# Shaping a minibinder against a Photobacterium leucine-rich repeat protein

The starting design is a 94-residue minibinder that lays two helices and their connecting loop against a leucine-rich repeat protein from Photobacterium, possibly a single domain of it.

Target: MTNFFSYNPLKIKYKALFLLLFLQTTHVAYANQYISELKLLNYTDSYGNVSLRNAKNLTLPDPMLVTGNLDLENSRIQRLPKKLTVTGSLNLAYSDVTELPRLLNVGGHINLAHSKITNLTNGLQVKSDLSLMGTQLTTLPPYLYVGGNLYLANTAIKELSTFLVVEGNVYLGGAPVQSIPEKATIRGNIYQ

Starting binder: SEERRMIRRKLKKIKRILLDIVKRMMSGEDVVNEELFDVIEEQLDQIMEELYDMEEDDPELEDMLYMLRQILQQLRNGNATQEELEKMADMLQG

The binder's first helix runs from target loop residues S46 and Y47 along a helical face bearing L41, L38, Y34 and Y30. Its second helix rests L36 and V39 around target I35, while binder Q43 hydrogen-bonds to target N42 and the L38 backbone. All structures and binding outcomes here come from computation, not experiment.

## K13V/D20A

Would the K13V/D20A mutant bind better or worse than the starting design?

Result: Better, by prediction. In the first helix, valine keeps lysine's contact with target L41 but gives up a salt bridge to target E37. Alanine loses a hydrogen bond to target Y34 and only grazes the ring. Those polar bonds may not repay the cost of drawing charges out of water, though neither mutation is tested alone. Both enter the parent sequence, the best design so far.

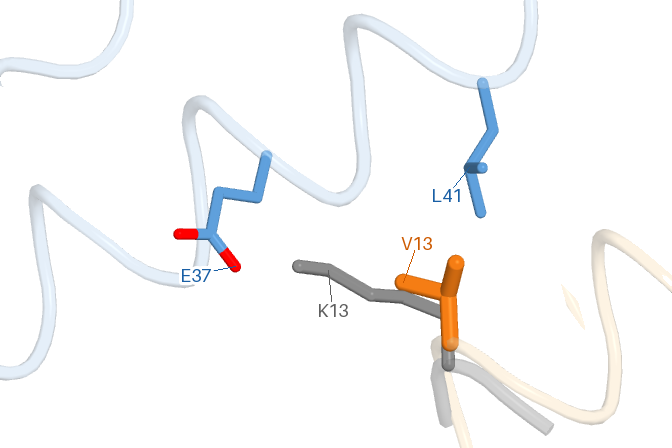
K13V beside target E37 and L41, with the old side chain gray, the new one orange and target residues blue. Only one of the repeated predictions is pictured each time, with dashes for its possible hydrogen bonds; some don't hold up in repeat predictions, and the text doesn't count them.

## R24Y

What is your verdict on R24Y: tighter, looser or the same?

Result: Looser in the model. Arginine and tyrosine both lie against target Y30 from the first helix, so the contacts do not explain the loss. A rigid ring may fit less comfortably here. The parent keeps R24.

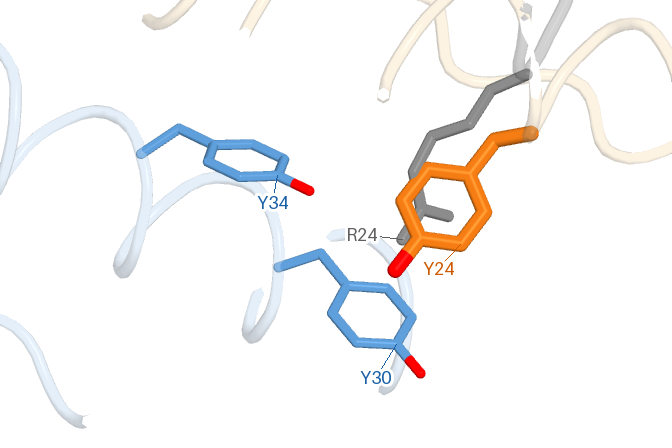
R24Y with target Y30 and Y34.

## M6L

How would M6L change the binder's engagement with the target?

Result: It strengthens predicted engagement. Early in the first helix, methionine touches target S46, whereas leucine also reaches target D45. Its branched, less flexible side chain may settle more snugly against this loop. M6L is carried forward.

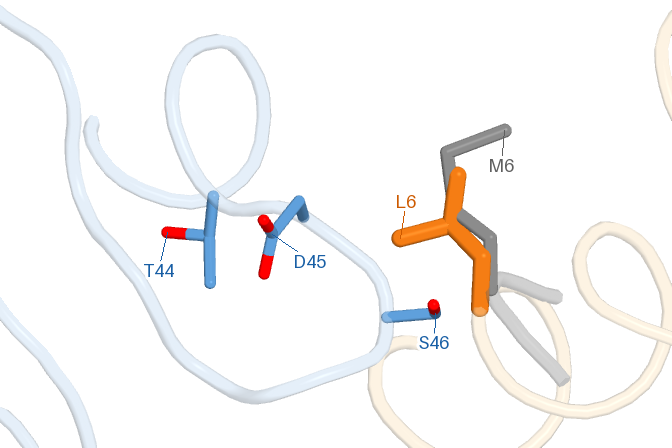
M6L with target T44, D45 and S46.

## V13K/A20D

Does V13K/A20D make the binder bind better?

Result: No, it is predicted to bind worse. This reversal restores the original bonds to target E37 and Y34. However, binder R16 loses its own salt bridge to target E37, binder R9 its hydrogen bond to the target S46 backbone, and binder V39 its contact with target K39. Regaining polar bonds can evidently cost contacts elsewhere. V13 and A20 stay.

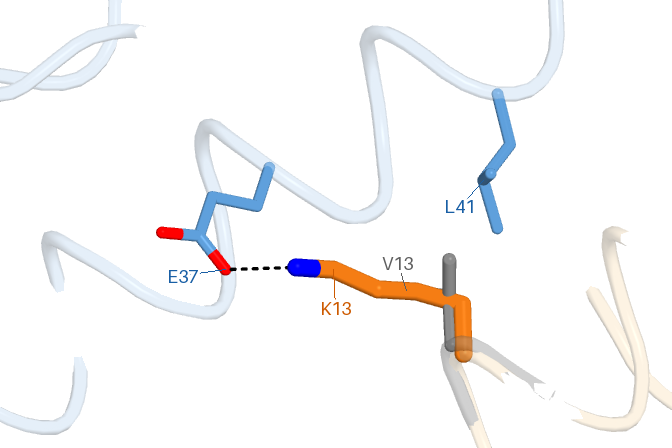
V13K with target E37 and L41.

## I40L

Would the I40L mutant bind better or worse than the parent sequence?

Result: Neither; predicted binding is about the same. Both isomers meet target L38 from the second helix, suggesting that this hydrophobic contact tolerates either branching pattern. The parent keeps I40.

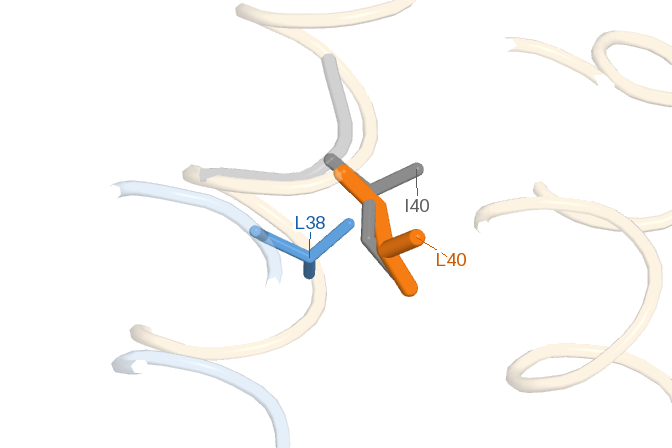
I40L beside target L38.

## R5T/R9M/I17L

Is binding tighter, looser or the same with R5T/R9M/I17L?

Result: Looser, as modelled. In the parent's first helix, R5 hydrogen-bonds to target S46 and Y47, and R9 to target T67 and the S46 backbone. Threonine merely touches target S46, and methionine target T44. Binder position 17 still contacts target Y34 and L38.

Losing the arginines' bonds plausibly outweighs new contacts from binder E2 to target Y47 and binder I21 to target Y34, but the mutations' effects cannot be separated. None is kept.

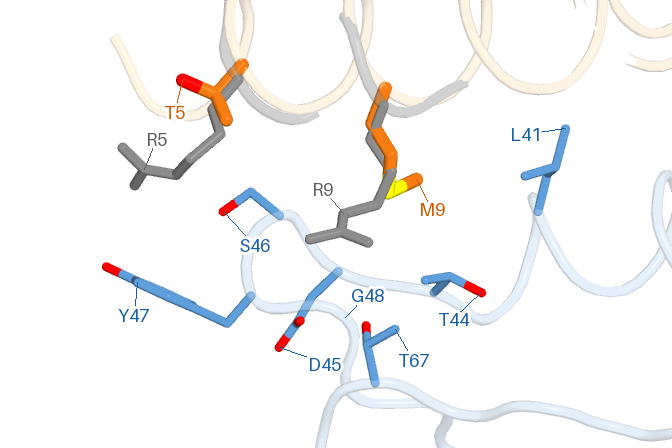
R9M and R5T amid target residues including T44, S46, Y47 and T67.

## E29M

What would E29M do to engagement with the target?

Result: Computed engagement strengthens. Glutamate in the binder's loop only brushes target H27, and methionine finds no lasting partner, so direct contacts offer no explanation. E29M joins the parent sequence.

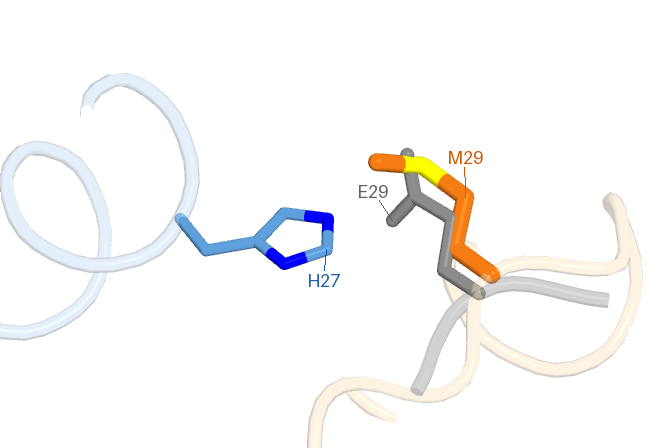
E29M with target H27.

## E2D/K10R

Does E2D/K10R improve binding?

Result: No, predicted binding stays about the same. Either acid at binder position 2 only skims target S46 and Y47. Arginine keeps lysine's contact with target L41 and adds a hydrogen bond to its backbone, while binder Q43 stops packing against target L38. These changes may cancel, and neither mutation is kept.

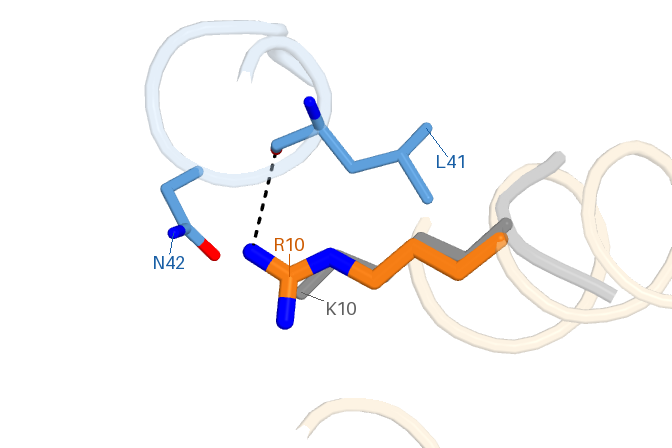
K10R with target L41 and N42.

## K10I/E35M

Would K10I/E35M bind better or worse than the parent sequence?

Result: Far worse, by prediction. Binder K10 in the first helix rests on target L41, and binder E35 in the second on target I35. Neither replacement holds a steady contact, and the binder sits differently. The charged originals may help set its orientation, though either mutation could be responsible. Both are dropped.

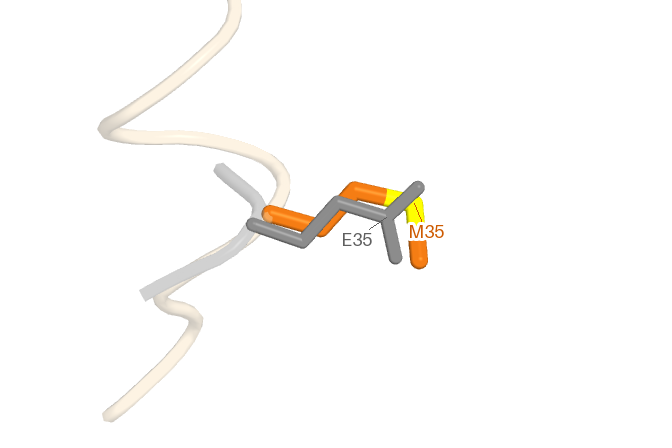
E35M, with the old binder laid onto the new pose and no target residue near enough to draw.

## A20E/V32S/I40L

What is your call on A20E/V32S/I40L: tighter, looser or the same?

Result: About the same in the model. Glutamate adds a hydrogen bond to target Y34, previously unengaged binder loop position 32 gains a backbone hydrogen bond with target H27, and leucine maintains contact with target L38. Binder E35 also forms a salt bridge with target K39. Such bonds may simply replace ones to water. The parent is unchanged.

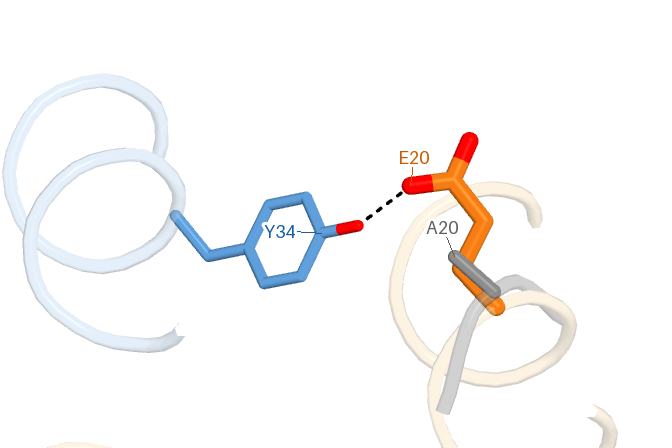
A20E beside target Y34.

## R5Q/R24M/L36R

How would R5Q/R24M/L36R affect engagement?

Result: It greatly weakens predicted engagement. The mutant cannot be placed reliably, so its contacts are unknown. In the parent, R5 engages target S46 and Y47, R24 touches target Y30, and L36 nestles among target Y30, A31, Y34 and I35. Forcing a charge into that hydrophobic patch is a likely problem, but L36R is not tested alone. All three are discarded.

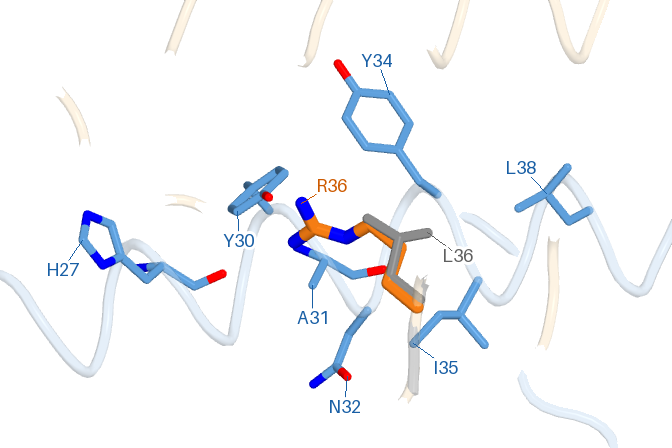
L36R laid onto the earlier design's pose, near target residues including Y30, A31, Y34 and I35.

## A20E

Does A20E alone make the binder bind better?

Result: No, expected binding is about the same. Glutamate lies against target Y34 as alanine does and again adds a hydrogen bond. The position tolerates this acid without apparent benefit, so A20 remains.

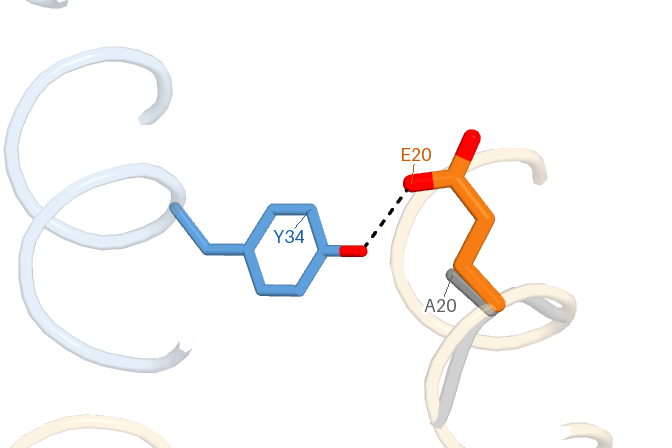
A20E with target Y34.

## R24L/I40L/Y66E

Would the R24L/I40L/Y66E mutant bind better or worse than the parent sequence?

Result: Better, as computed. Binder positions 24 and 40 keep their respective target partners, Y30 and L38, while position 66 in the third helix has no steady contact before or after. Target Y30 even loses a backbone hydrogen bond with binder V31 and packing with binder L36, so the contacts leave the gain unexplained. I40L made little difference alone, which points tentatively to R24L, Y66E or the combination. All three are carried forward.

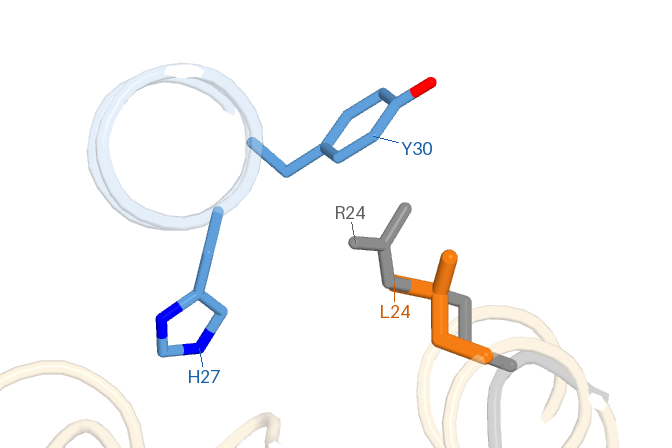
R24L with target H27 and Y30.

## K10R

Tighter, looser or the same with K10R alone?

Result: Much the same, by prediction. Arginine leans on target L41 as lysine does, consistent with their similar long, positive side chains. Binder D30 gains a backbone hydrogen bond with target H27, and binder E35 a salt bridge with target K39, without evident benefit. K10 stays.

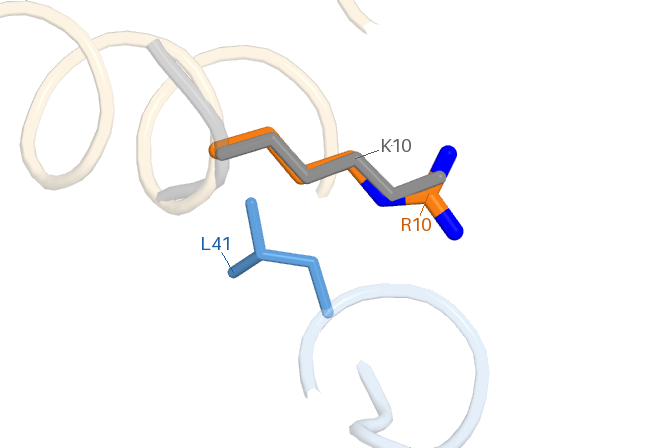
K10R beside target L41.

## E2D/A20E

How would E2D/A20E change engagement?

Result: It leaves modelled engagement about unchanged. Binder position 2 stays at the fringe of the target loop, and glutamate again hydrogen-bonds to target Y34. Binder I21, M29 and D30 gain contacts with target Y34, Y30 and H27 respectively, while binder Q43 loses packing against target L38. Neither mutation is adopted.

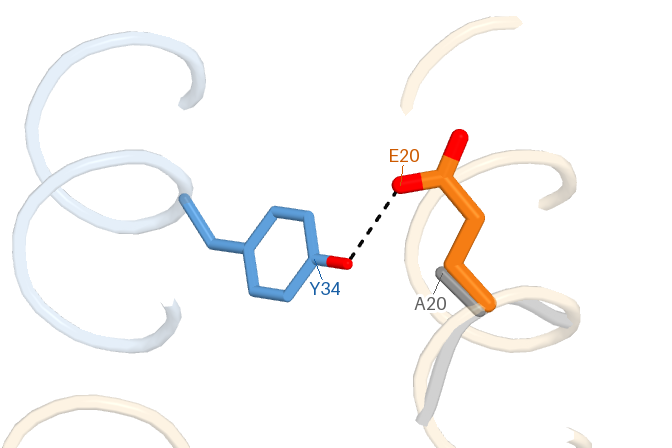
A20E next to target Y34.

## What this target wants from a binder

The best design carries M6L/K13V/D20A/R24L/E29M/I40L/Y66E. It is predicted to bind far better than the start, with a confidently modelled interface.

Final binder: SEERRLIRRKLKVIKRILLAIVKLMMSGMDVVNEELFDVLEEQLDQIMEELYDMEEDDPELEDMLEMLRQILQQLRNGNATQEELEKMADMLQG

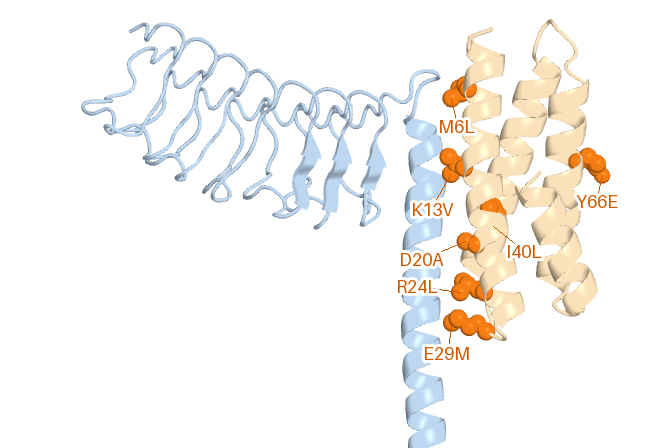
The whole final complex, with the target pale blue, the binder pale orange and side chains that differ from the start as orange spheres.

Along the target's helical face, the predictions favor aliphatic side chains: binder V13, I17, A20 and L24 against target L41, L38, Y34 and Y30, and binder L36, V39 and L40 across target A31, Y34, I35 and L38. Isoleucine also serves at binder position 40, and glutamate at 20.

Around that core, they favor long polar side chains. Binder R5 and R9 hydrogen-bond to the target loop around S46, with binder L6 packed alongside. Binder R16 pairs with target E37, and binder Q43 bonds to target N42 and the L38 backbone.

On the binder, the predictions argue against tyrosine at 24 and, from combined mutations only, against a charge at 36, the K13/D20 pair, removing the arginines at 5 and 9, or making 10 and 35 hydrophobic. Extra hydrogen bonds and salt bridges repeatedly bring no predicted gain, so a new polar contact alone is a weak reason to keep a mutation.